Point mutations in a minibinder designed against an HD domain protein

The starting design was an 80-residue minibinder that lay with its second and third helices against a largely helical patch of its target, an HD domain protein. All structures were predicted, and the effect of each mutation was judged from computed interface scores rather than by experiment.

Target sequence: MNTNALVKDTLFKMIRYFGNDVKRINHAMKVHTFAKAIGESETISDNQLQLLEVAAILHDIGIKESERKYNSSSGTHQEIEGPPIARELLSDFQLESEIVDRICYLIGNHHTYSNVDGIDFQILIEADLLVNIFEDSLSEQAIKLLKEKYFKTKAGIVILECMYGVH

Starting binder sequence: RRRLSPSVLRELEEMLKIDDPAEFDEKFLELLAQLFAQGDDPDADEDFDEFFRFYLRWAARGGNPDELKRFIRRILRRYR

From binder helix 2, L29 rested on target Q141 and A142, and F36 on target E148 and K149. From helix 3, D45 formed a salt bridge with target K149, F48 lay against target K149 and Y150, and D49 hydrogen-bonded to that tyrosine. Further along, binder F52 covered target L145, L146 and Y150, while binder Y55 and L56 met target A142 and L138, respectively. Each variant was made from, and compared with, the best binder so far, termed the parent.

The first mutation, F36→L, replaced the ring lying on target E148 and K149 with a smaller aliphatic group. The variant scored far below the parent and could not be placed confidently on the target. Leucine may have covered too little of the hydrocarbon stems of these charged residues.

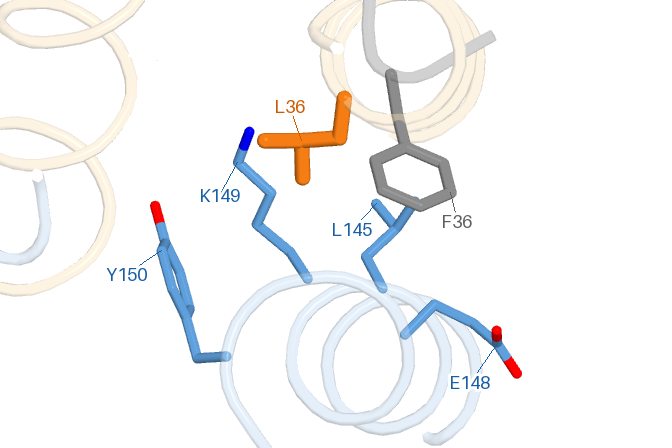
F36→L overlaid on the parent's pose near target L145, E148, K149 and Y150, with the old side chain in gray, the new one in orange and target residues in blue. Only one of the repeated predictions is pictured each time, with dashes for its possible hydrogen bonds; a bond that most other predictions lack is treated as absent in the text.

F48→V put a short, branched side chain where phenylalanine had met target K149 and Y150. Predicted affinity fell sharply, and no reliable binding mode emerged. Valine probably could not reach as far, and it is also less suited to a helix.

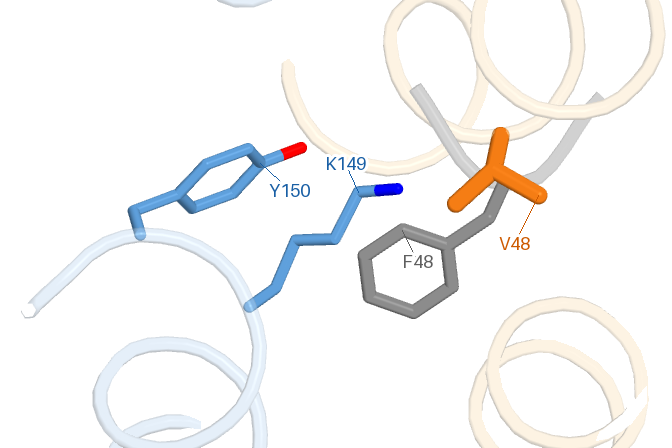
F48→V beside target K149 and Y150.

L29→K introduced a positive charge at the leucine resting on target Q141 and A142. This variant ranked far worse, with its position on the target uncertain. A flexible, charged side chain was presumably a poor partner for the alanine's small nonpolar surface.

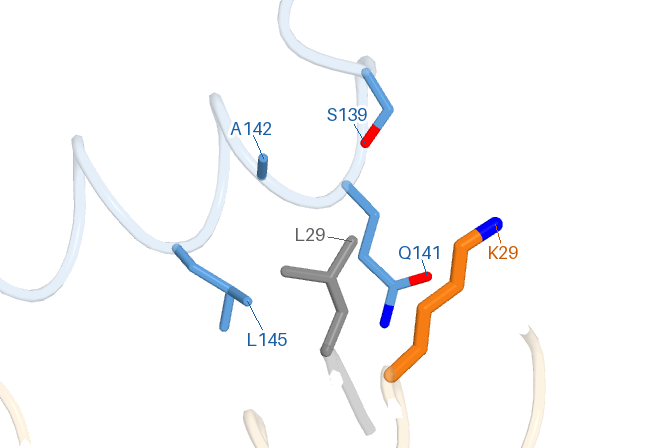
L29→K with target S139, Q141, A142 and L145.

L32→F enlarged a helix 2 residue that only grazed target L145. The result was greatly inferior by the score and gave no dependable complex. So light a contact does not explain the loss, though the ring may have disturbed the binder's own packing.

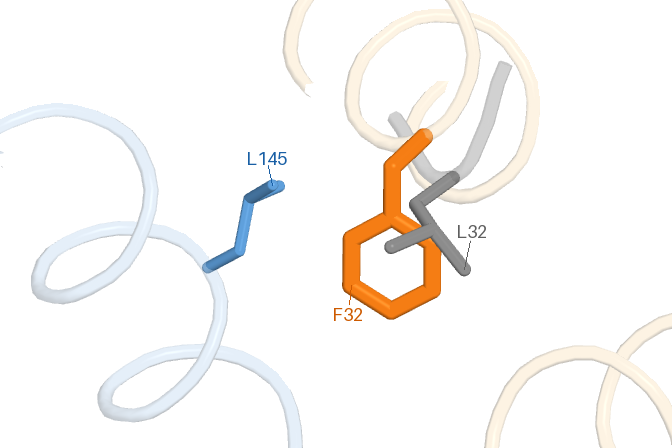
L32→F next to target L145.

D45→W exchanged the aspartate paired with target K149 for a bulky indole. Predicted affinity dropped steeply, and the docking became uncertain. The size of the ring, the loss of the charge pair, or both could have been responsible.

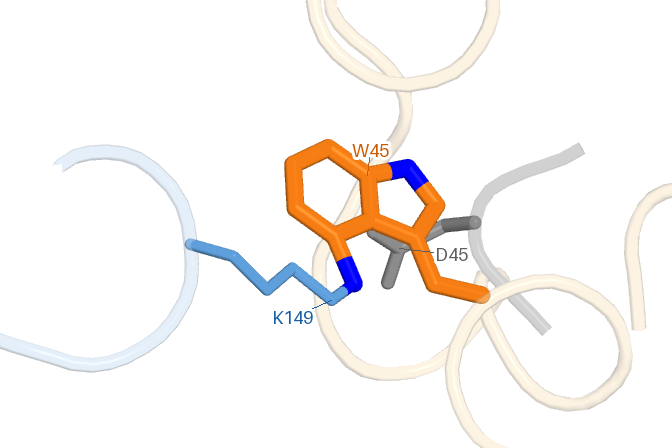
D45→W next to target K149.

L29→I shifted the branch point of the side chain touching target Q141 and A142. The variant ranked about level with the parent, which was retained. Isoleucine met the same target residues, suggesting that an aliphatic group of this size served in either shape.

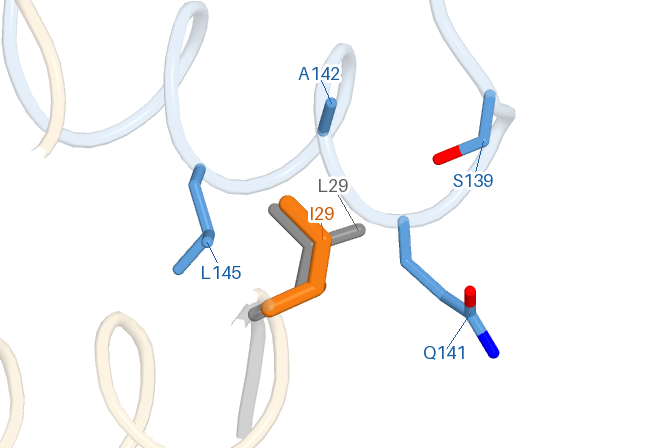
L29→I with target S139, Q141, A142 and L145.

D49→V removed the carboxylate that accepted a hydrogen bond from target Y150. It scored far below the parent, and no trustworthy arrangement of the complex was found. Valine's side chain cannot bond to the tyrosine hydroxyl, which likely contributed.

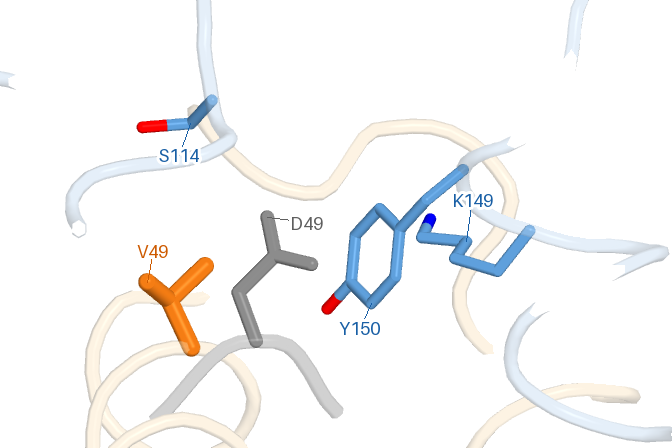
D49→V overlaid on the parent's pose, with target S114, K149 and Y150.

L32→G deleted the side chain that brushed target L145. The variant ranked far worse and had no well-defined position on the target. Since both enlargement and removal were costly, leucine probably filled a closely fitted space that supported the binder's helices. Glycine may also have loosened helix 2.

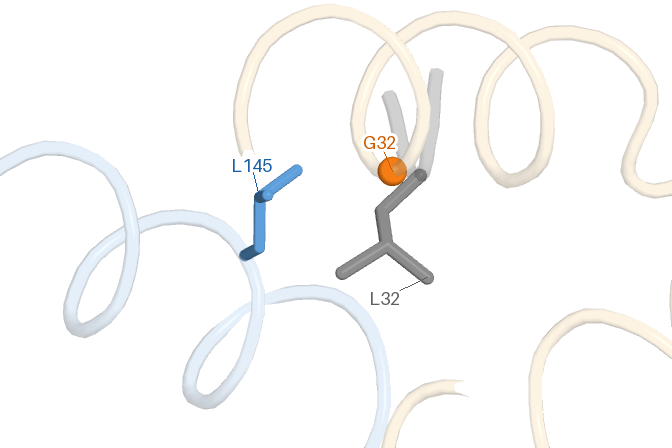
L32→G next to target L145.

D45→S placed a small, neutral, polar residue at the salt bridge to target K149. Predicted affinity rose, and this variant became the parent. The serine made only glancing contact with the lysine, while binder L56 gained contact with target L146. The salt bridge was evidently dispensable, pointing to bulk as the likelier problem with tryptophan. A small residue may have let helix 3 settle more favorably.

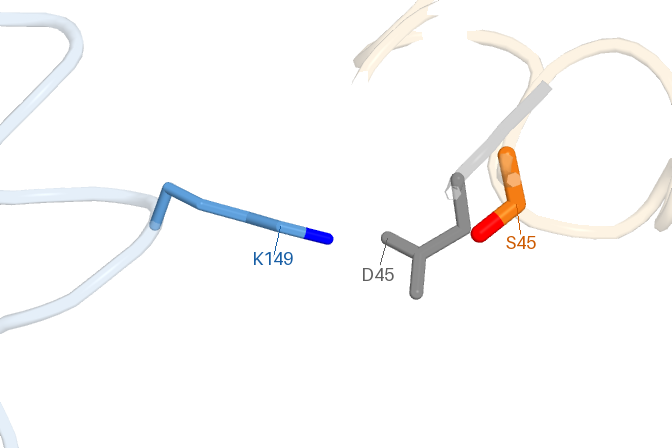
D45→S next to target K149.

F52→M substituted a flexible thioether for the ring covering target L145, L146 and Y150. The variant scored far above the parent, and the mutation was carried forward with D45→S. Methionine kept the same partners. In addition, binder R53 gained a salt bridge to target E79 and hydrogen bonds to target T112 and the backbone of target H111. The slimmer side chain plausibly adapted better to the hydrophobic patch, bringing the neighboring arginine within reach of these polar groups.

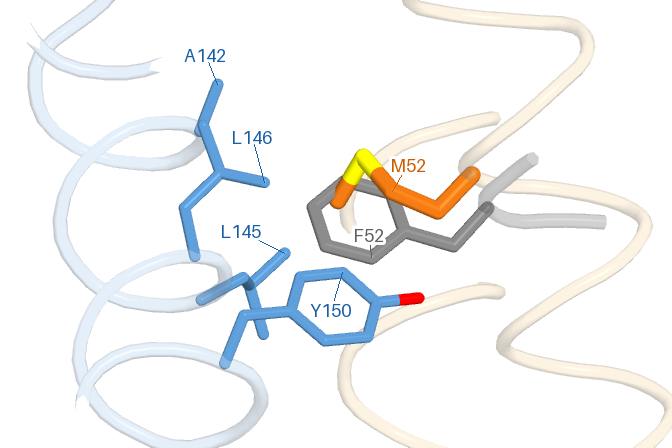
F52→M among target A142, L145, L146 and Y150.

D49→S shortened an aspartate that, in this parent, touched target S114, formed a salt bridge with target K149 and hydrogen-bonded to target Y150. The variant was far inferior by the score. Serine only skimmed the lysine and tyrosine, binder F48 lost contact with target Y150, and binder R57 lost contact with target S74. Together with the valine result, this suggested that the position needed the charge and reach of a carboxylate, and that polarity alone was insufficient.

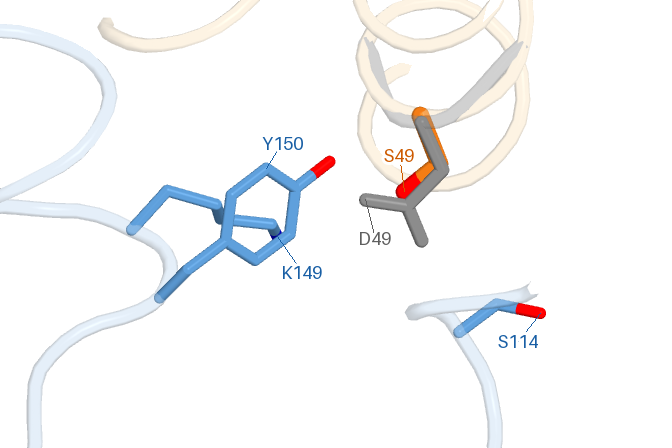
D49→S with target S114, K149 and Y150.

F36→L was then made in the parent carrying S45 and M52, where the ring still lay on target E148 and K149. Predicted affinity fell by a wide margin, and the binder's placement was again unresolved. The gains on helix 3 had apparently not relieved the need for a broad side chain here.

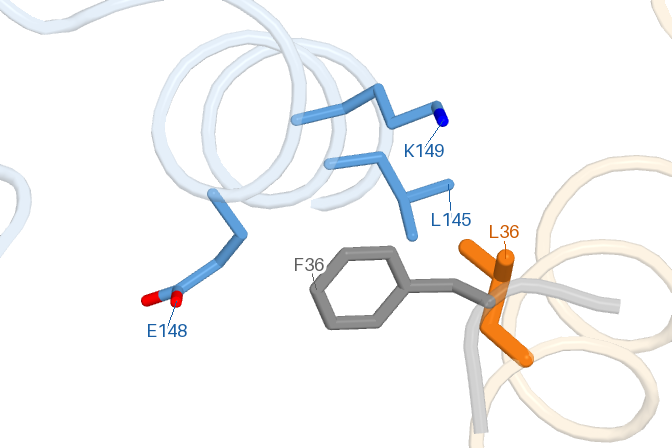
F36→L overlaid on the parent's pose, with target L145, E148 and K149.

D25→E added a methylene group to a helix 2 residue that had no persistent contact with the target. The variant ranked better and became the new parent. Glutamate made no lasting contact either, but binder Y55 recovered the contact with target A142 seen in the starting design, and binder R53 lost its hydrogen bond to target T112. These shifts do not clearly explain the gain. Glutamate's greater preference for helices may have steadied helix 2.

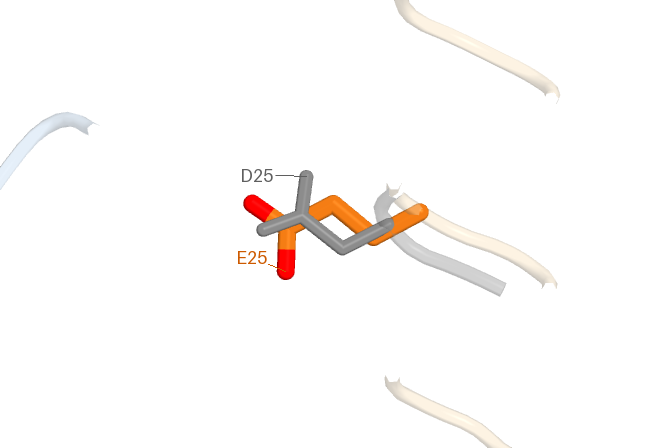
D25→E, with no target residue near enough to be drawn.

A59→M lengthened a helix 3 residue lying just within reach of target D136 and L138. Predicted affinity was essentially unchanged, and the mutation was not kept. Methionine did settle against target L138, but extra contact with this loop at the edge of the site seemed to add little.

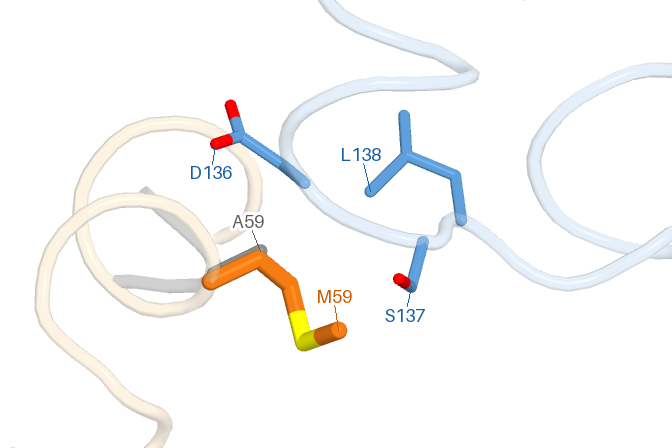
A59→M beside target D136, S137 and L138.

L29→Y brought a phenol ring to the contact with target Q141 and A142. The variant scored far below the parent and lacked a convincing bound arrangement. With isoleucine tolerated and both lysine and tyrosine costly, this spot appeared to suit a medium-sized, wholly nonpolar side chain.

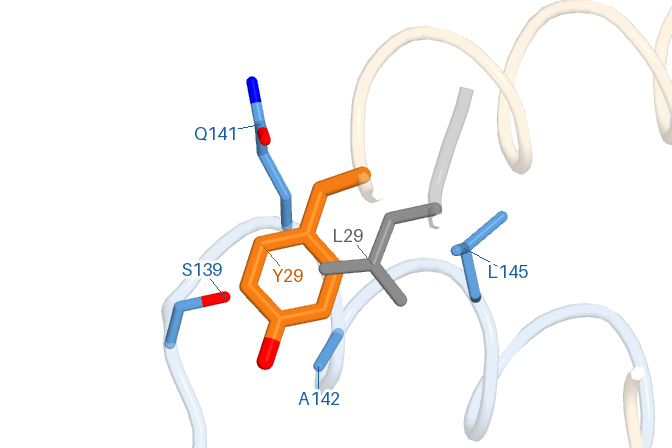
L29→Y with target S139, Q141, A142 and L145.

L56→W enlarged a leucine that by now sat against target Y113 and L146. It ranked far worse than the parent. Tryptophan spread across target L129, N132, I133, D136, L138 and L146 and hydrogen-bonded to that aspartate, but no longer touched target Y113. Binder A60 gained contact with target D136, and binder D49 pressed against target Y150, while binder M52 lost its contact with that tyrosine. The indole may have earned its wider footprint by pushing helix 3 out of a better fit.

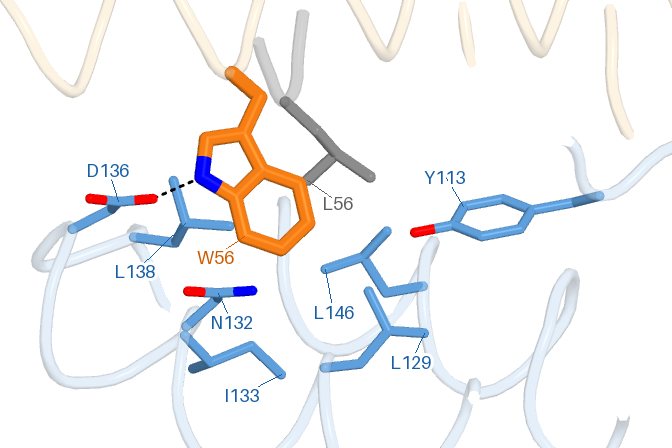
L56→W among target Y113, L129, N132, I133, D136, L138 and L146.

F48→L replaced the ring that, in this parent, contacted target L145, K149 and Y150. The variant was markedly inferior by the score. Leucine held on to the lysine alone. Although binder F36 gained contact with target L145, the hydrogen bonds from binder S45 to target K149 and from binder D49 to target Y150 were lost. As with valine, a smaller aliphatic group seemed unable to span this surface, and the ring may also have kept its polar neighbors aligned.

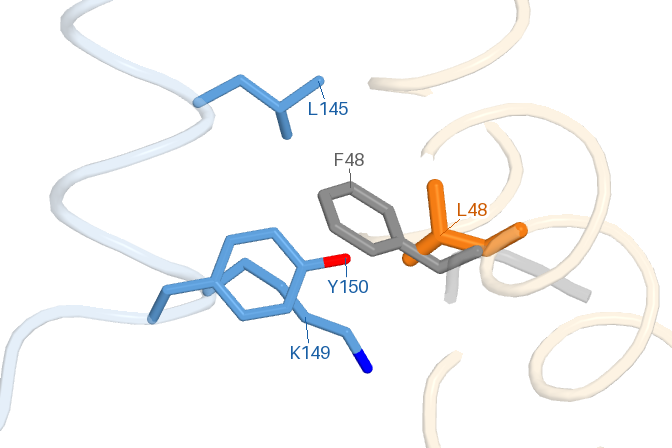
F48→L with target L145, K149 and Y150.

The best design overall carried D25→E, D45→S and F52→M. It ranked far better than the starting design, and its interface was predicted with confidence.

Final binder sequence: RRRLSPSVLRELEEMLKIDDPAEFEEKFLELLAQLFAQGDDPDASEDFDEFMRFYLRWAARGGNPDELKRFIRRILRRYR

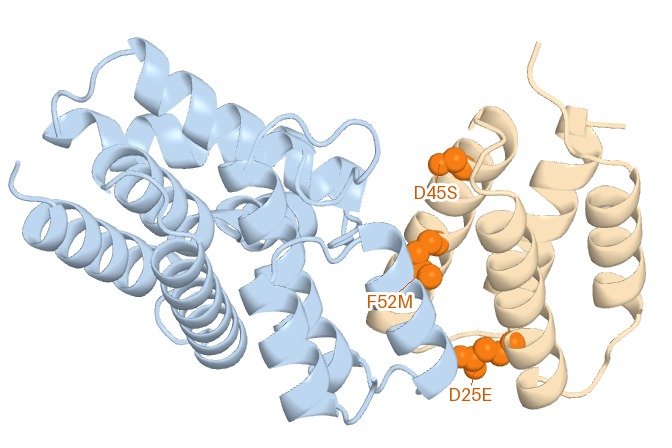
The final complex, with the target in pale blue, the binder in pale orange and the side chains that differ from the start as orange spheres.

The predictions favored a binder that covered the target helix from Q141 to Y150 with closely fitted side chains. On the binder, this meant phenylalanine at 36 and 48 around target K149, leucine or isoleucine at 29 against target Q141 and A142, and leucine at 32, probably as internal support. Flexible methionine was preferred to phenylalanine at 52, over target L145, L146 and Y150, and leucine to tryptophan at 56, against target Y113 and L146. Among the binder's polar positions, the predictions favored aspartate at 49 to engage target K149 and Y150, a small serine at 45, and glutamate at 25 outside the interface. Binder R53 paired with target E79 and binder Y55 rested on target A142, though neither was tested by mutation. The binder changes to avoid, according to the predictions, were smaller aliphatic residues at 36 or 48, loss of the carboxylate at 49, lysine or tyrosine at 29, a ring or glycine at 32, and the bulk of tryptophan at 45 or 56, even where it touched more of the target.